# Tuning a nanobody against a bacterial DUF2442 domain-containing protein

The target is a DUF2442 domain-containing protein from bacteria.

Target sequence: MEKLGPRVCVRIVSPSSGFKVKVEFDNGSKKEIDLEPYLHGPVFEPIRDNPALFRAMKIEGGTIAWPNGADIDPDVLYYGLKPARMEHSESARL

Starting nanobody, numbered sequentially along the chain: EVQLVESGGGLVQPGGSLTLSCAASGFTISDYFMAWYRQAPGKKRELVAGIGDDENINYADSVKGRFTISRDNAKNSVYLQMNSLRAEDTAVYYCAAYYLGEEIRPNNHYWGQGTLVTVSS

A model of the two together, with the target as the first chain:
Amino acid sequence: MEKLGPRVCVRIVSPSSGFKVKVEFDNGSKKEIDLEPYLHGPVFEPIRDNPALFRAMKIEGGTIAWPNGADIDPDVLYYGLKPARMEHSESARL
Amino acid sequence: EVQLVESGGGLVQPGGSLTLSCAASGFTISDYFMAWYRQAPGKKRELVAGIGDDENINYADSVKGRFTISRDNAKNSVYLQMNSLRAEDTAVYYCAAYYLGEEIRPNNHYWGQGTLVTVSS
């Protein structure tokens, strides 16, 4: 099975348009990523439904984190992995 | 110098009310998501209420219907009206501010020093 490369941390995050963010990782890589696929499940519903809450993002322990305690693993974003909840997603049935 | 200064904490009986205030200085709150957190002894800090620059509001389930957050950008202040207080509301309450803009800043969030609320007979 193919394995992921080295682990990464977020060094800089900034909201952009919609659910997009500009991210710089600690290895110098820069990406603009649409977070919409990752903003599902109970802890993310308020973030998804409230634009100001979404924009209130910060870096905590190398992750992207929000005021209500939600966070996203930077390796998921860097390597383009599917969200952990995708296999349970209601959208997968539609 | 950036400061968030909480006030209004104190001792109150169960079923009572308190109003907490948070005064900001060194920045204007208009571009910030403003929030109240609390931390009880032995527990992790939790979001109690938050209010965006668009005045959309989020409450923890445990305080819905009892607490009301508001902001007054002209006074550079945020408030938490706490009604029907219970023993489990006993905690240090912290004001926090999260920058909402796209500009990269060295510090994009701030915390106050906290104010103690004790709900006890």

Every structure and binding effect described here is a computational prediction rather than a measurement.

## Step 1. Positions 56, 99 and 104

Changing binder Asn56 to Gln, Tyr99 to Arg and Ile104 to Val is predicted to be neutral, so the starting design remains the parent sequence, the best so far. In the CDR3 loop, residue 104 leaves target Ile12 for Val13, Met57 and Lys58, forming a backbone hydrogen bond with Val13. Gln56, in CDR2, settles against target Asn50, while Arg99 has no lasting contact. Binder Arg105 approaches the similarly charged target Arg11, which may offset the gains.

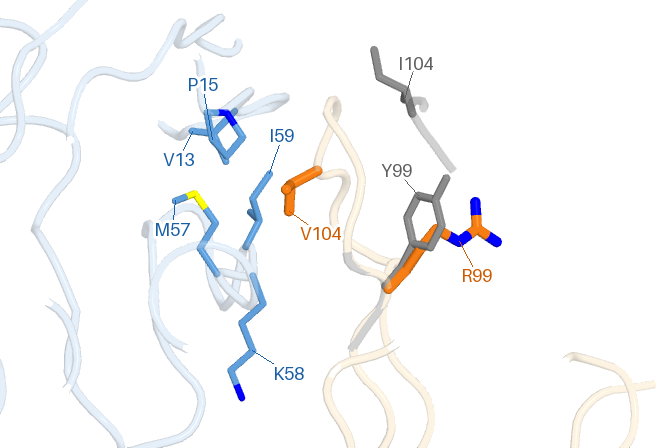
Ile104 to Val and Tyr99 to Arg, with the old binder overlaid on the new pose, old side chains in gray, new ones in orange, and target Val13, Met57 and Lys58 in blue. These views use one predicted model apiece and draw its polar contacts as dashes; only those that persist from model to model count as bonds in the text.

## Step 2. Position 53

Substituting binder Asp53 to Pro in CDR2 ranks far worse and is discarded. The aspartate forms a salt bridge with target Arg55, on a helix, whereas the variant cannot be placed reliably on the target. Proline removes the charge and also restricts the backbone, so a distorted loop may contribute.

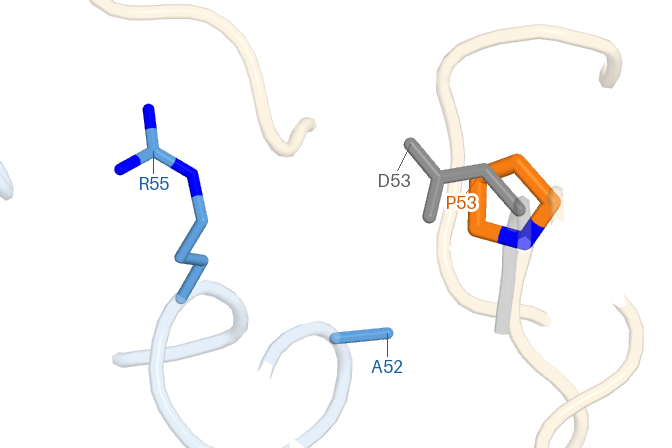
Asp53 to Pro beside target Ala52 and Arg55.

## Step 3. Positions 55, 99 and 109

With binder Glu55 to Lys, Tyr99 to Leu and His109 to Asp, computed binding goes up, giving a new parent sequence. CDR2 residue 55 has no stable contact in either form, and residue 99 still only grazes target Arg55. In CDR3, Asp109 touches target Lys58 less than histidine does, although its negative charge may suit that lysine.

Binder Asn56 gains contact with target Ala52, but the Asp53 salt bridge disappears, as does the hydrogen bond from binder Asn108 to the target Met57 backbone. The contacts do not readily explain the improvement.

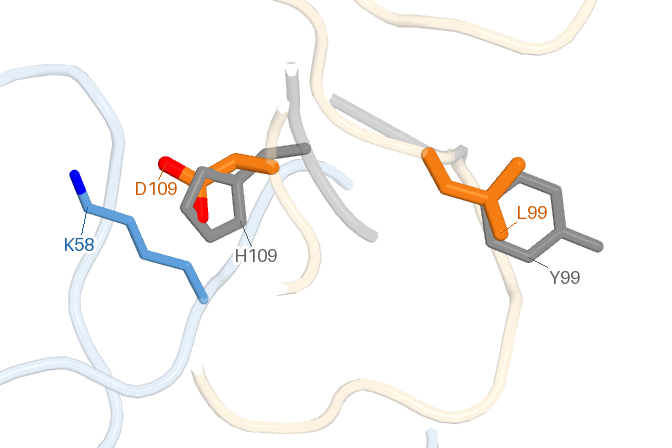
His109 to Asp and Tyr99 to Leu, shown with target Lys58.

## Step 4. Position 98

The CDR3 substitution Tyr98 to Phe is predicted to be beneficial and is carried forward. The ring stays against target Lys58 and Pro67, though it loses Ala56 in this model. Only a hydroxyl group is removed, which suggests that this patch prefers a nonpolar ring: burying a hydroxyl is costly unless it finds a good hydrogen-bond partner.

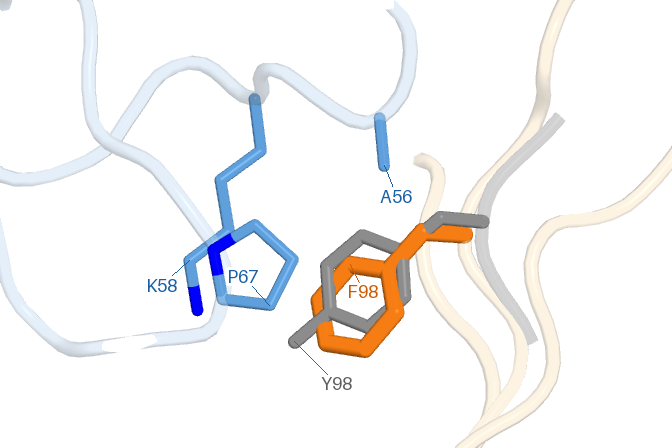
Tyr98 to Phe near target Ala56, Lys58 and Pro67.

## Step 5. Positions 56, 99 and 108

Together, binder Asn56 to Glu, Leu99 to Tyr and Asn108 to Ser rank better, and all three enter the parent sequence. Glu56 keeps the asparagine's packing and hydrogen bond to target Ala52, and its longer side chain also reaches Asn50 and Pro51. The restored Tyr99 only brushes target Arg55 and Met57, and CDR3 residue 108 has no lasting contact before or after.

Elsewhere, binder Asp53 regains its salt bridge with target Arg55, Asp109 forms one with target Lys58, and Ile104 meets target Pro15. Glu56 is a plausible contributor, but its effect is not isolated.

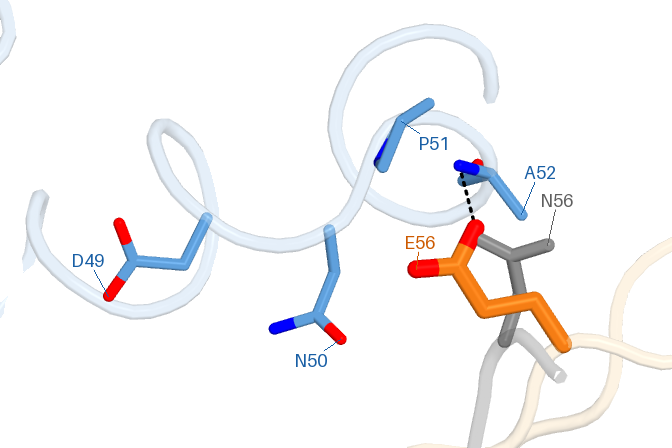
Asn56 to Glu beside target Asp49, Asn50, Pro51 and Ala52.

## Step 6. Positions 30, 101 and 106

For binder Ser30 to Asp, Gly101 to Leu and Pro106 to Glu, the predicted effect is negative, and the parent sequence stands. Residue 30, in CDR1, stays out of contact. Leu101 loses glycine's light touch on target Pro15, while Glu106 lies against target Ile59 as proline does. The binder also loses the Glu56 hydrogen bond to target Ala52 and the Ile104 contact with target Pro15. Replacing both a glycine and a proline may alter the shape of CDR3.

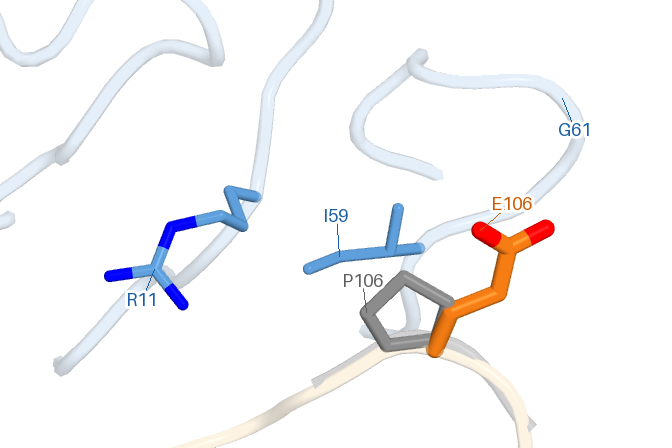
Pro106 to Glu near target Arg11, Ile59 and Gly61.

## Step 7. Position 101

On its own, binder Gly101 to Ala ranks worse and is not kept. Both residues merely skim target Pro15, yet binder Glu56 again loses its hydrogen bond to target Ala52. Local contacts offer no explanation. Since leucine here also accompanies a decline, the loop may need a backbone conformation that glycine adopts most easily.

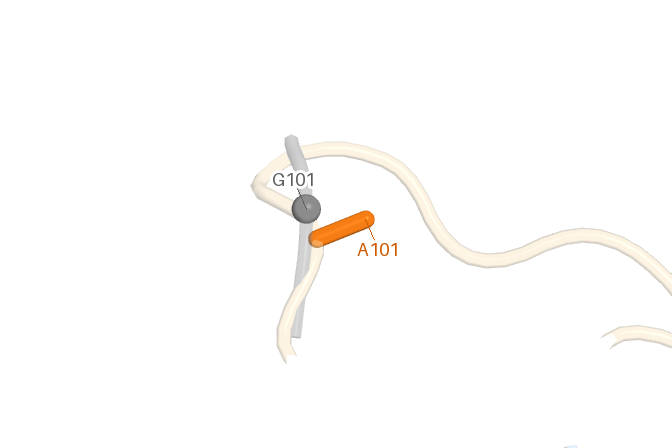
Gly101 to Ala, with no target residue near enough to draw.

## Step 8. Positions 56, 98 and 108

The combination of binder Glu56 to Asn, Phe98 to Trp and Ser108 to Asn is predicted to be deleterious and is dropped. Trp98 adds target Met57 and Trp66 to the ring's neighbors, and residue 108 remains unengaged. Asn56, however, retains only its packing against target Ala52, and the salt bridge from binder Asp53 to target Arg55 breaks. The larger ring's extra contacts apparently do not compensate for these CDR2 losses.

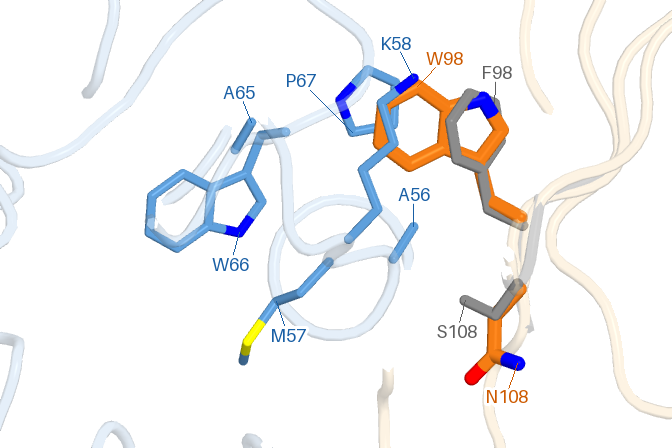
Phe98 to Trp and Ser108 to Asn, with target Ala56, Met57, Lys58, Trp66 and Pro67.

## Step 9. Position 103

After the CDR3 substitution Glu103 to Ile, computed binding goes down, so glutamate stays. Glu103 rests on target Ile12, whereas Ile103 lies against target Val13, Lys58 and Ile59 and takes over the backbone hydrogen bond to Val13 from binder Ile104. Binder Glu102 also shifts, losing its backbone hydrogen bond to target Ser14. The loop seems to slip by one residue, perhaps because the adjacent isoleucines compete for the same nonpolar site.

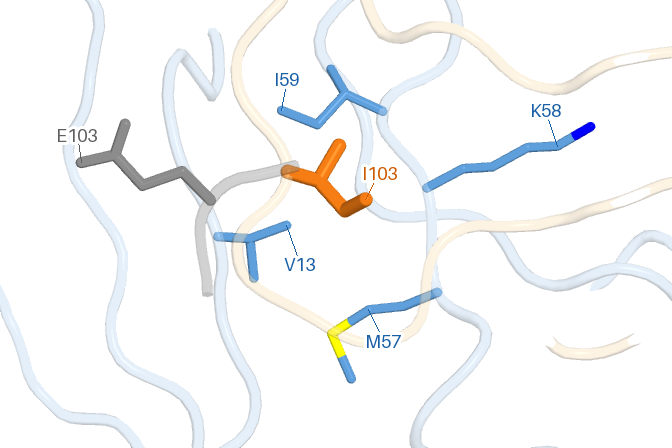
Glu103 to Ile near target Val13, Lys58 and Ile59, with the old binder overlaid on the new pose.

## Step 10. Positions 54, 103 and 105

Changing binder Asp54 to Glu, Glu103 to Ser and Arg105 to His ranks worse, leaving the parent sequence in place. CDR2 residue 54 loses its faint contact with target Ala52, and residue 103 trades packing on target Ile12 for a hydrogen bond to Ser14. His105 stays on target Ile12 without placing a like charge beside Arg11. That relief ought to help, so the lost packing may matter more.

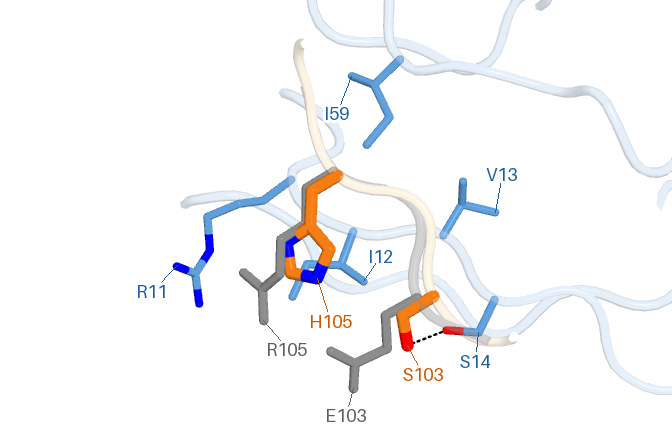
Arg105 to His and Glu103 to Ser beside target Arg11, Ile12 and Ser14.

## Step 11. Positions 98, 100 and 109

Binder Phe98 to Trp, Leu100 to Trp and Asp109 to Pro have a strongly negative predicted effect and are rejected. No dependable complex emerges, so only the old contacts offer clues. In the parent sequence, CDR3 residue Leu100 sits on target Arg55 and Ala56, and Asp109 pairs with target Lys58. Two tryptophans may crowd the target helix, and proline cannot supply the salt bridge.

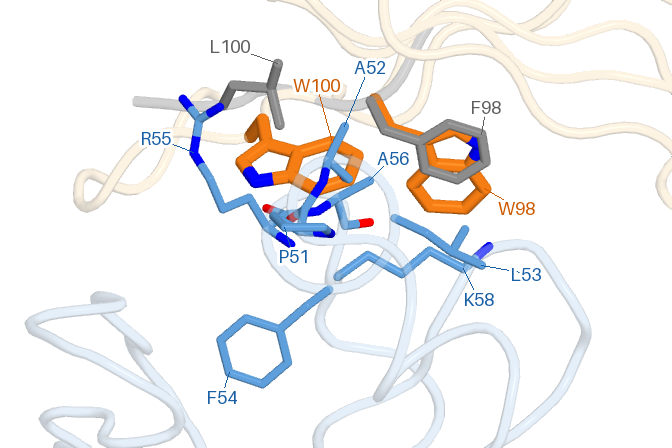
Leu100 to Trp and Phe98 to Trp, overlaid on the parent pose near target Arg55, Ala56 and Lys58.

## Step 12. Positions 54, 102 and 109

With binder Asp54 to Glu, Glu102 to Leu and Asp109 to Ser, computed binding falls sharply, and nothing is carried forward. The variant's position on the target is uncertain. Serine lacks the charge to pair with target Lys58, a plausible cost. Glu102 bonds to target Ser14 through its backbone, so any harm from leucine may be indirect, and Asp54 has little contact to lose.

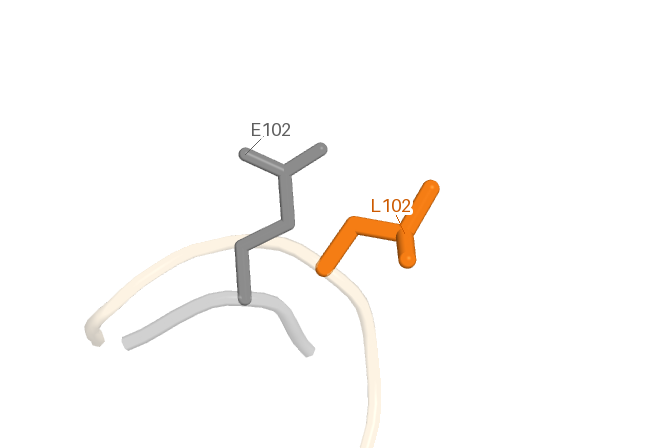
Glu102 to Leu, overlaid on the parent pose, with no target residue within drawing range.

## Step 13. Positions 52, 101 and 104

The variant carrying binder Gly52 to Tyr, Gly101 to Tyr and Ile104 to Pro ranks far worse and is set aside. It has no well-defined binding mode. Proline lacks an amide hydrogen and could disrupt the backbone pairing of residue 104 with target Val13, along with its nonpolar packing. The glycines, in CDR2 and CDR3, lightly touch target Ala52 and Pro15 respectively, and tyrosines may not fit there.

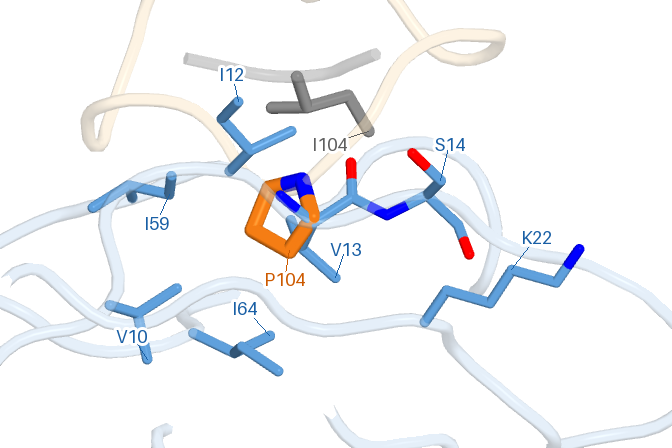
Ile104 to Pro, overlaid on the parent pose near target Ile12, Val13, Ser14 and Ile59.

## Step 14. Positions 98, 104 and 106

Substituting binder Phe98 to Tyr, Ile104 to Val and Pro106 to Arg is predicted to be highly deleterious, so the parent sequence is retained. Tyr98 loses target Ala56 and reverses the favorable change of step 4. Val104 keeps the backbone bond to target Val13 but no longer reaches Pro15 or Met57, and Arg106 hardly meets target Ile59. Thinner packing at all three positions probably outweighs the separation of binder Arg105 from target Arg11.

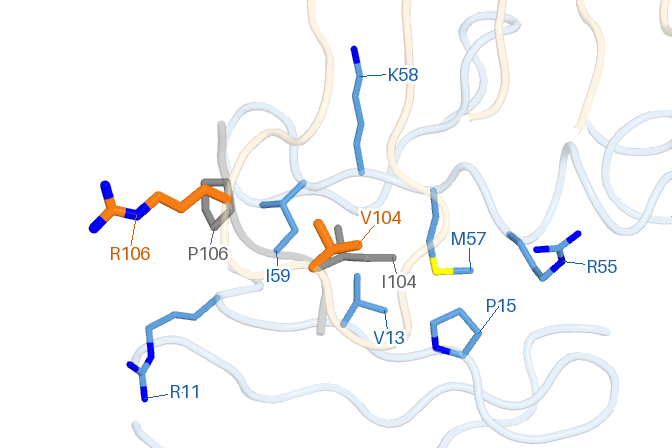
Ile104 to Val and Pro106 to Arg, with target Val13, Pro15, Met57 and Ile59.

## Step 15. Positions 33, 100 and 105

For binder Phe33 to Trp, Leu100 to Gln and Arg105 to Glu, the predicted effect is strongly negative, and the variant is discarded. Its bound structure cannot be modelled with confidence. Phe33, in CDR1, covers target Ala52, Leu53, Ala56 and Pro67, where tryptophan may be too bulky, and glutamine makes a nonpolar contact polar. Glu105 could in principle attract target Arg11, but its own effect cannot be separated out.

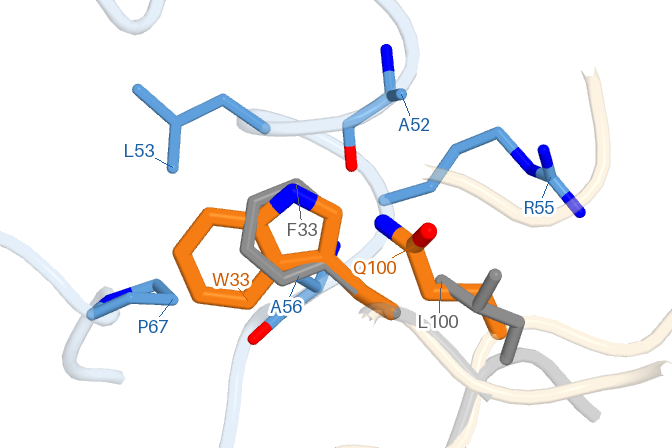
Phe33 to Trp and Leu100 to Gln, overlaid on the parent pose near target Ala52, Leu53, Arg55, Ala56 and Pro67.

## Step 16. Positions 103, 105 and 109

Binder Glu103 to Leu, Arg105 to Trp and Asp109 to Gln rank far worse together and are not adopted. Again, no trustworthy complex is predicted. Glutamine removes the charge that pairs with target Lys58, leucine might shift the loop as isoleucine does in step 9, and tryptophan may fit poorly against target Ile12.

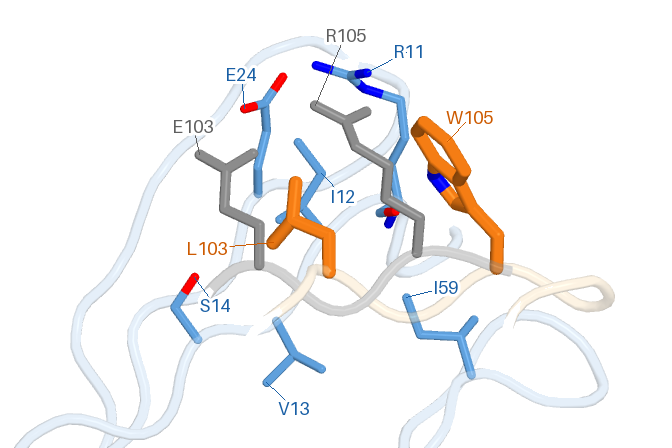
Arg105 to Trp and Glu103 to Leu, overlaid on the parent pose near target Arg11, Ile12, Val13 and Ser14.

## What the target wants from a binder

The best design is the one from step 5: EVQLVESGGGLVQPGGSLTLSCAASGFTISDYFMAWYRQAPGKKRELVAGIGDDKEINYADSVKGRFTISRDNAKNSVYLQMNSLRAEDTAVYYCAAFYLGEEIRPNSDYWGQGTLVTVSS

It ranks far better than the start, and its interface is predicted with confidence. Its net substitutions are Glu55 to Lys, Asn56 to Glu, Tyr98 to Phe, Asn108 to Ser and His109 to Asp.

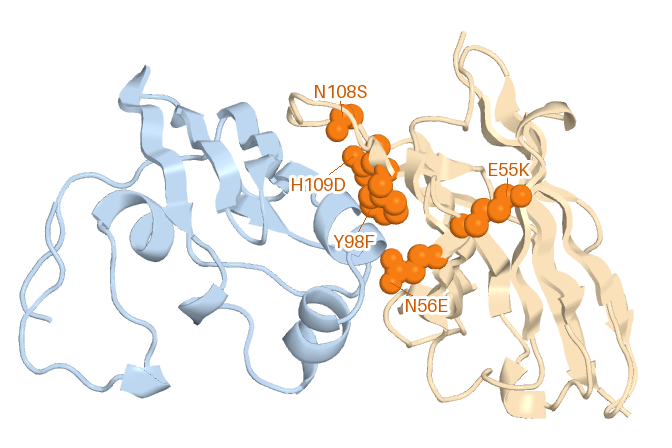
The final complex, with the target in pale blue, the binder in pale orange and side chains that differ from the start as orange spheres.

The predictions favor a nonpolar center with side chains of moderate size. Binder Phe33, Phe98 and Leu100 cover the surface around target Ala56 and Pro67, while framework Tyr37 and Leu47 also hold that proline. Phenylalanine over tyrosine at 98 is the only gain isolated by a single substitution.

Around this center, the models favor acidic binder residues: Asp53 opposite target Arg55, Asp109 opposite target Lys58, and Glu56 along target Asn50 to Ala52. They also favor a CDR3 that keeps its alignment with the target strand, with Ile104 packed and backbone-bonded to target Val13, the Glu102 backbone bonded to target Ser14, and Pro106 on target Ile59.

Single substitutions argue against proline at binder position 53, even a small side chain at 101, and isoleucine at 103. Combined substitutions suggest, less firmly, avoiding tryptophan at 33, 98 or 100, proline at 104, and loss of the negative charge at 109.